# Tuning a nanobody against a RelE/ParE family toxin

Target, a type II toxin-antitoxin system RelE/ParE family toxin from Alphaproteobacteria: MWTVLYYNDRVRREIEEWPVGIYADFLRLVEWLEAEGLDLRMPHSRAMSGGLFELRCKGPEGIGRAFYCTQVGRELVILHSIVKKSQATPDRDLKLARRRLKEVQS

Starting nanobody: EVQLVESGGGLVQPGGSLTLSCAASGFTVKSNGMAWYRQAPGKKRELVASISSRGTTVYMKSVKGRFTISRDNAKNSVYLQMNSLRAEDTAVYYCAAYIRRDMDDYWGQGTLVTVSS

Predicted complex (target, then binder):
């Protein structure tokens, strides 16, 4: 069983403010993530090199992505999130997620 | 085989109440996330309420305080109690299951709720 944590309270609040259908999908995927950990794969999770992962949420309102990493003690840390209408992730969001990854694993 | 069968839809007056039921087979509702969605004519399907395997509930803003999602593990069923119904609640309501064993989503055929004088 993995424990899912947030980088900070702002990350948690931003995800809770997602459109409700996307947020509900996030909650079910987090439960799968807590049970399966790194065994969760496409289409629900994607490995993005360097220890960064992308939780792939969707709902009637669009697409959500939650970026996460692992740390010791079977912990998963949600680093950043976005809601979008397309598949592409802006470079600035990826850079923020990777910066927070380095902070968490340092 | 996974099946979800909704029932309890019908015609009701504004301010009235209705209980939707979703009987599940092929999996246990206790171990999985369950949800109710609705789709009005000409509109996108939208989440109404969900309940996680751990009992965490989420409601769309317009129904919070009026609708309650629940499950009965002994009957392997999920319910949507709808109170203080409004005309804008008129839609086909769908039961959905998020089944971890299959890492996939399943849907019922829907039940029509009409709120009209």
């Amino acid at each position: 069983m993995w424990t899912v944590l947030y980088y900070n309270d702002r990350v948690r609040r931003e995800i809770e403010e997602w459109p409700v259908g996307i947020y509900a999908d996030f909650l079910r995927l987090v439960e799968w993530l807590e049970a399966e950990g790194l065994d969760l794969r496409m289409p629900h999770s994607r490995a993005m090199s360097g220890g960064l992962f992308e939780l792939r949420c969707k709902g009637p309102e669009g697409i959500g992505r939650a970026f996460y990493c692992t740390q010791v003690g079977r912990e998963l840390v949600i680093l950043h999130s976005i809601v979008k209408k397309s598949q592409a992730t802006p470079d600035r969001d990826l850079k923020l997620a990777r910066r927070r990854l380095k902070e968490v694993q340092s | 085989e996974v099946q979800l069968v909704e029932s309890g839809g019908g015609l009701v007056q504004p301010g009235g109440s209705l209980t939707l039921s979703c009987a599940a087979s092929g999996f246990t509702v206790k171990s999985n996330g369950m949800a109710w969605y609705r789709q009005a004519p000409g509109k996108k399907r939208e989440l109404v309420a969900s309940i996680s395997s751990r009992g965490t509930t989420v409601y769309m803003k317009s129904v919070k305080g009026r609708f309650t999602i629940s499950r009965d593990n002994a009957k392997n069923s999920v319910y949507l109690q709808m109170n203080s119904l409004r005309a804008e609640d008129t839609a086909v309501y769908y039961c959905a299951a998020y089944i971890r064993r299959d890492m996939d989503d399943y849907w019922g055929q829907g039940t029509l709720v009409t709120v009209s004088s």

The site centered on a helical stretch of the target from Val20 to Glu36, where nonpolar side chains mixed with charged ones. Around it lay the target's Leu40, His44 and Pro60 in loops and Lys58 on a strand. The nanobody met this surface with its CDR2 and CDR3 loops and part of its framework.

All structures were computed, and every change in binding reflects a prediction about the interface, not a measurement. Residues are numbered sequentially along each chain, not by an antibody scheme. Each candidate was made from, and compared with, the best design so far, called the parent.

## 1. Candidate D105E

The binder's Asp105, in CDR3, formed a salt bridge with target Arg28. In the D105E mutant, predicted target binding was greatly enhanced. Glu105 paired with target Lys58 instead, probably because its extra methylene carried the negative charge farther. This candidate became the parent.

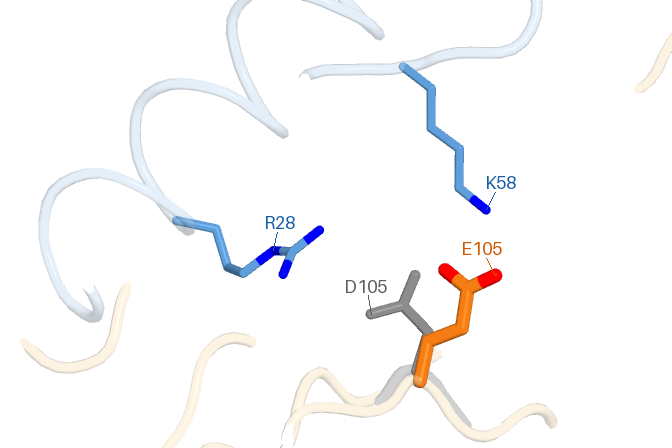
D105E is shown with the old side chain in gray, the new one in orange, and target Arg28 and Lys58 in blue. Only one of the repeated predictions is pictured each time, with dashes for its possible hydrogen bonds; the text counts only contacts that most of the models share.

## 2. Candidate M103D

Met103 in CDR3 nestled among target Trp32, Glu36, Leu40 and His44, with a backbone hydrogen bond to His44. The predicted effect of M103D on binding was unfavorable, and the parent stayed. Asp103 touched only target Pro43, while binder Arg100 lost target Ala35 and Glu105 lost its salt bridge. A short, charged side chain likely suited this partly nonpolar patch poorly.

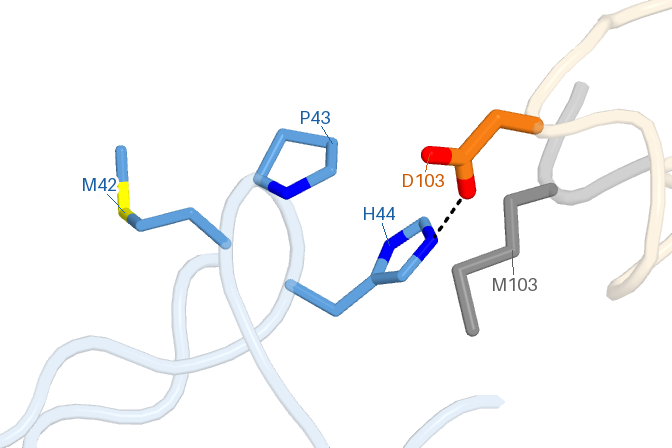
M103D is shown near target Met42, Pro43 and His44, with the old binder laid onto the new pose.

## 3. Candidate S53M

Ser53 in CDR2 hydrogen-bonded to target Glu31 through both backbone and side chain. S53M gave a better predicted binder and was carried forward. Met53 kept the backbone bond and lay against Glu31, suggesting that packing there was worth more than the hydroxyl's hydrogen bond.

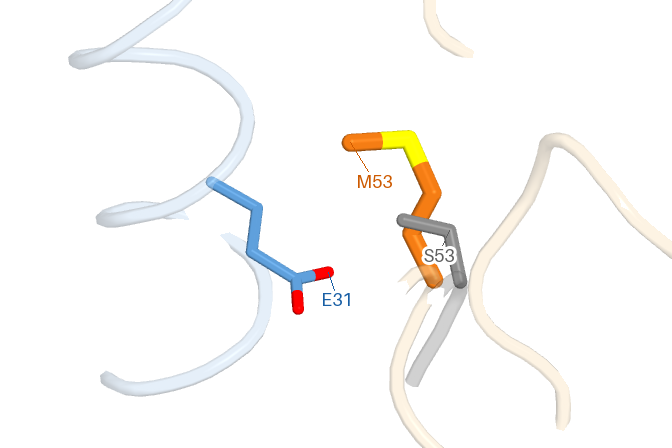
S53M is shown beside target Glu31.

## 4. Candidate V58Y

Val58 in CDR2 rested on Tyr23 and Ala24 of the target helix. With V58Y in the binder, modeled binding worsened sharply, and the mutation was dropped. The complex could not be modeled reliably, so its contacts were unknown. The ring may have been too large for the space valine filled.

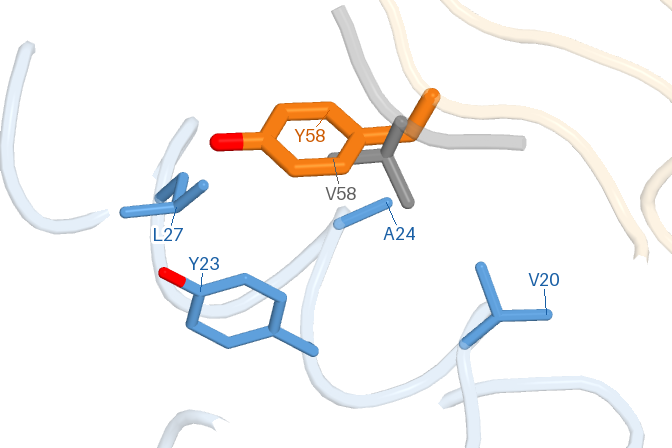
V58Y is shown with target Val20, Tyr23, Ala24 and Leu27.

## 5. Candidate R54K

Arg54 in CDR2 made a salt bridge with target Glu34 and a backbone hydrogen bond to target Glu31. R54K roughly retained the parent's predicted affinity and was not adopted. Lys54 kept both interactions and leaned on Glu31, although binder Glu105 lost its bridge to target Lys58. Either positive side chain apparently served Glu34.

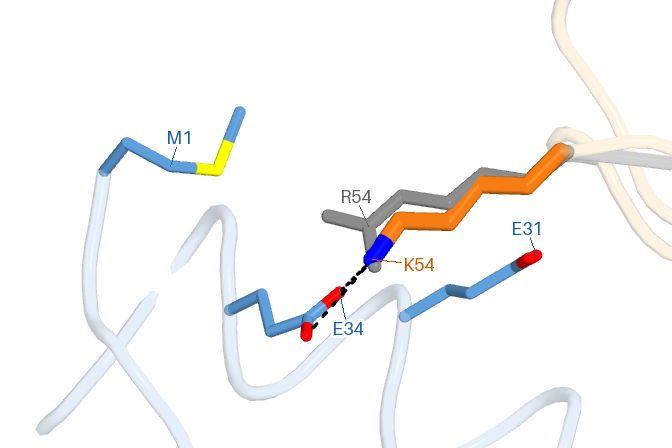
R54K is shown with target Met1, Glu31 and Glu34.

## 6. Candidate S52Y

Ser52 in CDR2 hydrogen-bonded to target Glu31. When S52Y was modeled, the stability of the complex was essentially unaffected, so serine stayed. Tyr52 spread across target Ala24, Leu27, Arg28 and Glu31 and hydrogen-bonded to the Ala24 backbone. Elsewhere in the binder, Leu47 reached Ala24, but Val58 left it and Met53 no longer lay against Glu31. Gains and losses seemed to cancel.

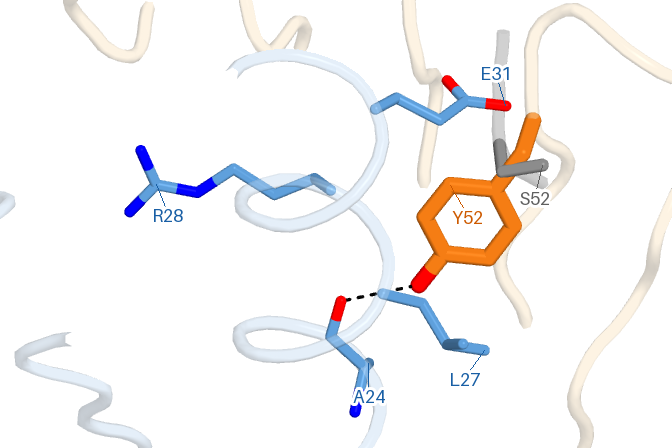
S52Y is shown with target Ala24, Leu27, Arg28 and Glu31.

## 7. Candidate M103L

The parent's Met103 still contacted target Trp32, Glu36, Leu40 and His44. In the M103L mutant, predicted binding was greatly diminished, and methionine was kept. Leu103 only grazed His44, and the binder's Arg100 and Glu105 lost their contacts with target Ala35 and Lys58, respectively. Since aspartate had also fared worse, the position probably needed methionine's length and flexibility as well as its nonpolar character.

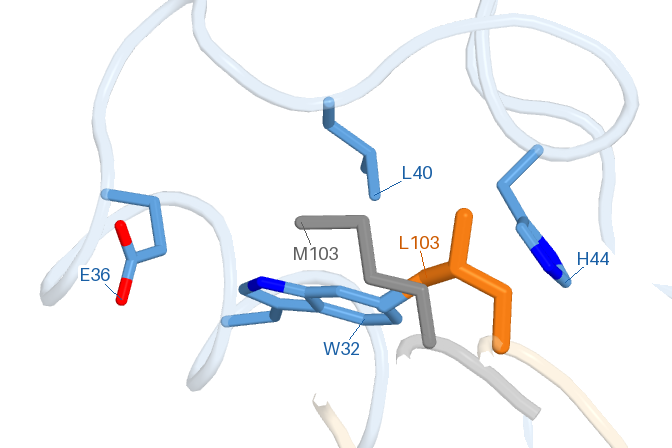
M103L is shown with target Trp32, Glu36, Leu40 and His44.

## 8. Candidate M53R

Met53 in CDR2 lay against target Glu31 and bonded to it through the backbone. The computed effect of M53R on binding was strongly unfavorable, so the parent stood. Arg53 kept only the backbone bond and formed no salt bridge, while binder Glu105 lost its own. As with serine, the missing packing may have mattered, and an opposite charge nearby did not replace it.

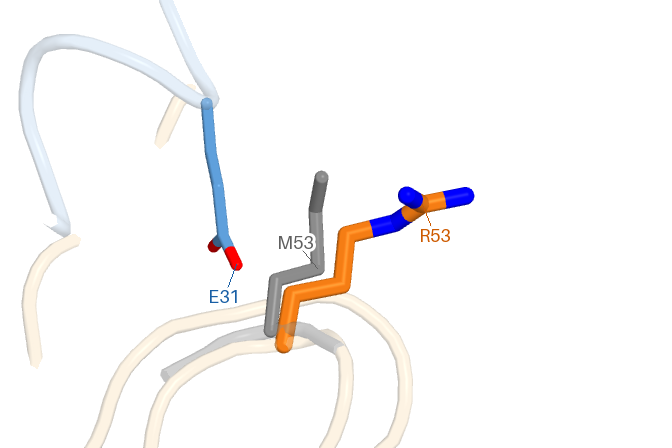
M53R is shown beside target Glu31.

## 9. Candidate S50Y

Ser50 in CDR2 only brushed target Ala24. S50Y brought no appreciable change in predicted binding and was set aside. Tyr50 settled against target Ala24 and Arg28, but binder Val58 lost Ala24 and Glu105 lost its salt bridge. As at position 52, the ring apparently traded existing contacts for new ones.

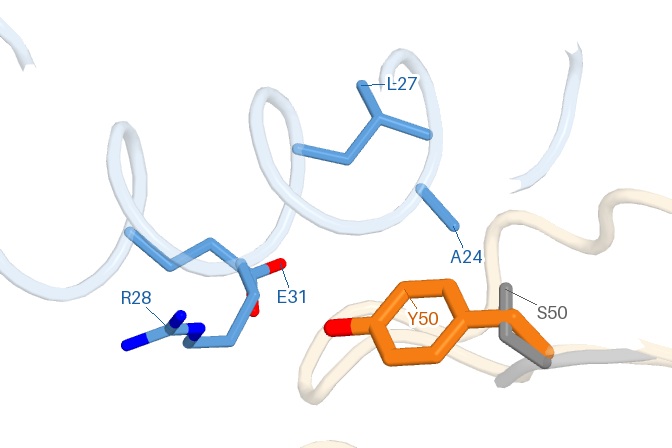
S50Y is shown with target Ala24, Leu27, Arg28 and Glu31.

## 10. Candidate Y98I

Tyr98 in CDR3 lay against target Arg28. With Y98I, predicted binding worsened greatly, and tyrosine remained. Ile98 contacted target Trp32 instead, while binder Arg100 came away from target Ala35 and binder Met103 from target Glu36. An aromatic face can pair well with arginine's flat, charged end, which a branched aliphatic side chain probably could not reproduce.

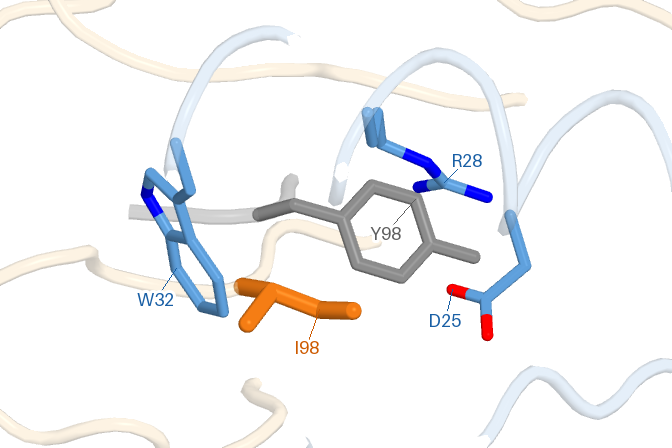
Y98I is shown with target Asp25, Arg28 and Trp32.

## 11. Candidate E105Q

Glu105 in CDR3 formed a salt bridge with target Lys58. With E105Q, predicted affinity fell below that of the parent, which was kept. Gln105 made no lasting contact with the target. Because glutamine is about the size of glutamate but neutral, the comparison pointed to a role for the charge.

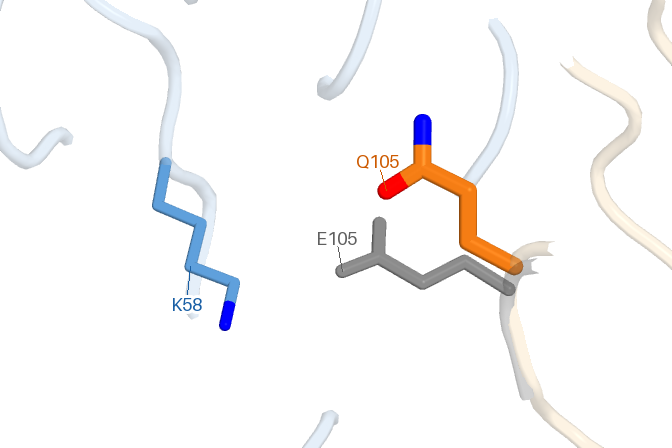
E105Q is shown with target Lys58.

## 12. Candidate R100F

Arg100 in CDR3 lay across target Trp32 and Ala35 and formed a salt bridge with Glu36. When R100F was modeled, the complex was about as stable as before, and arginine stayed. Phe100 covered the same residues, so packing may have made up for the salt bridge. Other binder contacts shifted too: Met53, Arg54 and Thr56 gained interactions with the target helix, while Val58 and Met103 lost some.

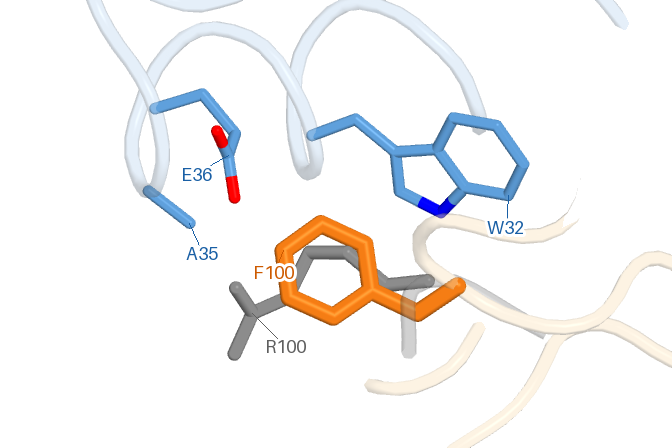
R100F is shown with target Trp32, Ala35 and Glu36.

## 13. Candidate Y59V

Tyr59 in CDR2 made only glancing contact with target Val20. In the Y59V mutant, predicted binding was diminished, and the mutation was discarded. Val59 touched Val20 just as lightly, so the contacts did not explain the result.

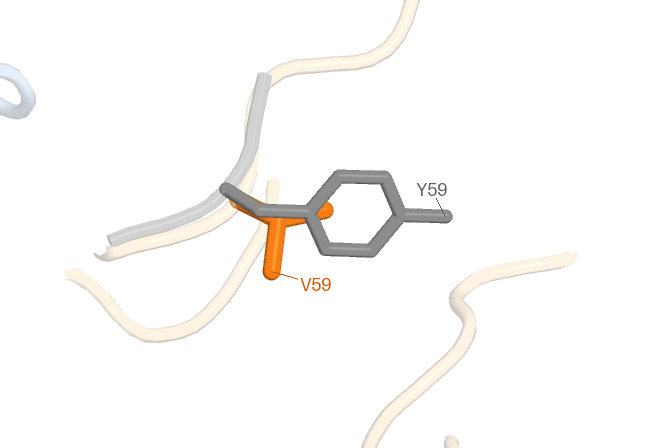
Y59V is shown with no target residue close enough to be drawn.

## 14. Candidate I99Y

Ile99 in CDR3 just grazed target Trp32. The predicted effect of I99Y on binding was strongly unfavorable, leaving the parent in place. Tyr99 found no stable partner, and the binder's Val58, Arg100 and Met103 lost packing against target Ala24, Ala35 and Glu36, respectively. Isoleucine may have helped hold the loop in its binding shape.

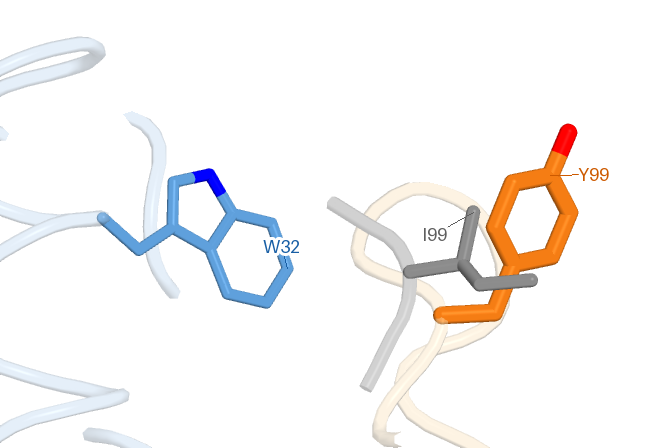
I99Y is shown near target Trp32.

## 15. Candidate G33A

Gly33 in CDR1 had no consistent contact with the target. G33A gave a better predicted binder, which became the parent. The new methyl group rested against target Arg28. It likely filled a small gap, and alanine may also have steadied the backbone.

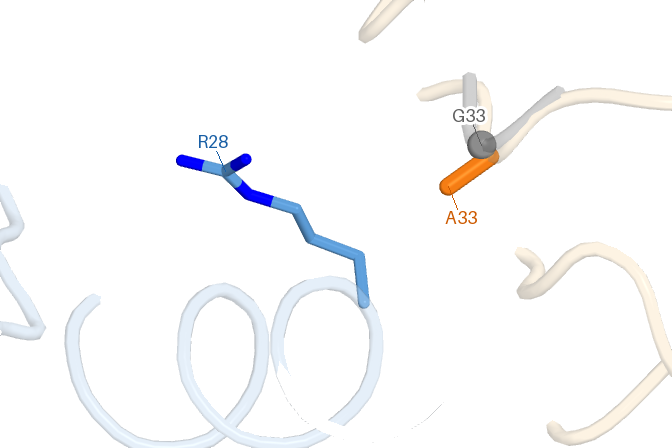
G33A is shown beside target Arg28.

## 16. Candidate E105D

In the new parent, Glu105 only brushed target Lys58. With E105D, which restored the starting residue, modeled binding worsened, so glutamate stayed. Asp105 also just reached Lys58, but binder Arg100 lost target Ala35, and binder Met103 lost target Trp32 and Glu36. The longer acid may therefore have helped seat CDR3, beyond any single salt bridge.

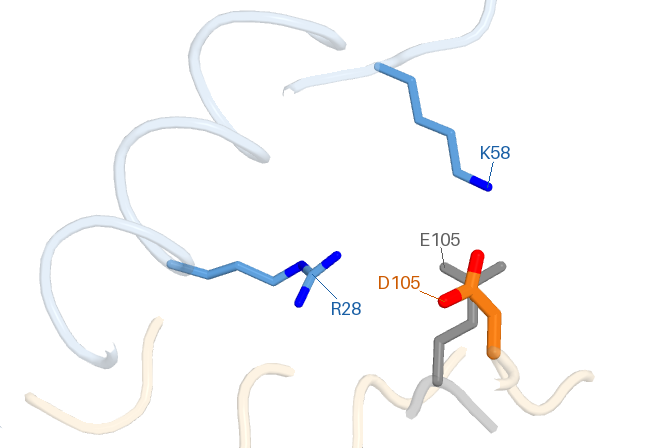
E105D is shown with target Arg28 and Lys58.

## 17. Candidate R100W

Arg100 in CDR3 still rested on target Trp32 and Ala35 and paired with Glu36. When R100W was modeled, the complex was greatly destabilized, and arginine was kept. Trp100 touched only Trp32. Given that phenylalanine was tolerated, the larger indole probably could not fit along the helix.

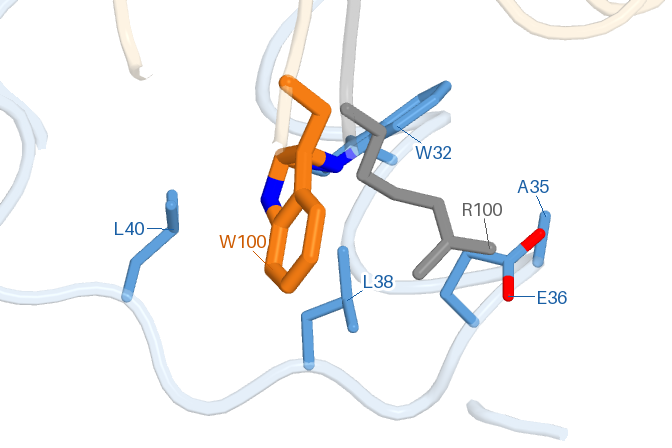
R100W is shown with target Trp32, Ala35, Glu36, Leu38 and Leu40.

## The final design and what the target wants

The best design was candidate 15, which combined G33A, S53M and D105E. It was predicted to bind far better than the starting nanobody, and its interface was modeled with confidence.

Final sequence: EVQLVESGGGLVQPGGSLTLSCAASGFTVKSNAMAWYRQAPGKKRELVASISMRGTTVYMKSVKGRFTISRDNAKNSVYLQMNSLRAEDTAVYYCAAYIRRDMDEYWGQGTLVTVSS

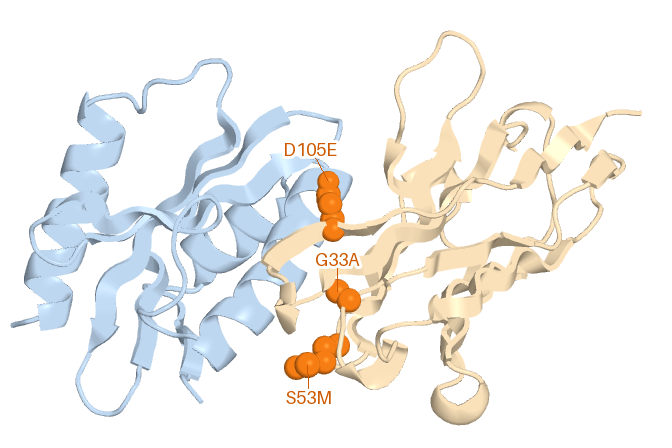
The final complex is shown with the target in pale blue, the binder in pale orange, and the side chains that differ from the start as orange spheres.

In CDR3, the predictions favored a long, flexible methionine at 103, reaching target Trp32, Glu36, Leu40 and His44. At 100, either arginine or phenylalanine could cover the end of the target helix. At 105, glutamate outperformed both the shorter aspartate and the neutral glutamine. Target Arg28 was best met by the binder's aromatic Tyr98 together with the small Ala33 of CDR1.

In CDR2, the predictions favored methionine at 53, against target Glu31, and accepted either arginine or lysine at 54, opposite target Glu34. The compact Val58 covered target Val20 and Tyr23. The framework's Leu47 met target Val20 and Gly21, and its Tyr37 met target Pro60, though neither was varied.

The predictions argued against excess bulk in the form of tyrosine at 58 or tryptophan at 100, and against arginine at 53, isoleucine at 98, and leucine or aspartate at 103. They also favored keeping the binder's Tyr59 and Ile99, despite how little either touched the target. Tyrosine at 50 or 52 brought no net gain, so added contact seemed most useful when it left neighboring interactions intact.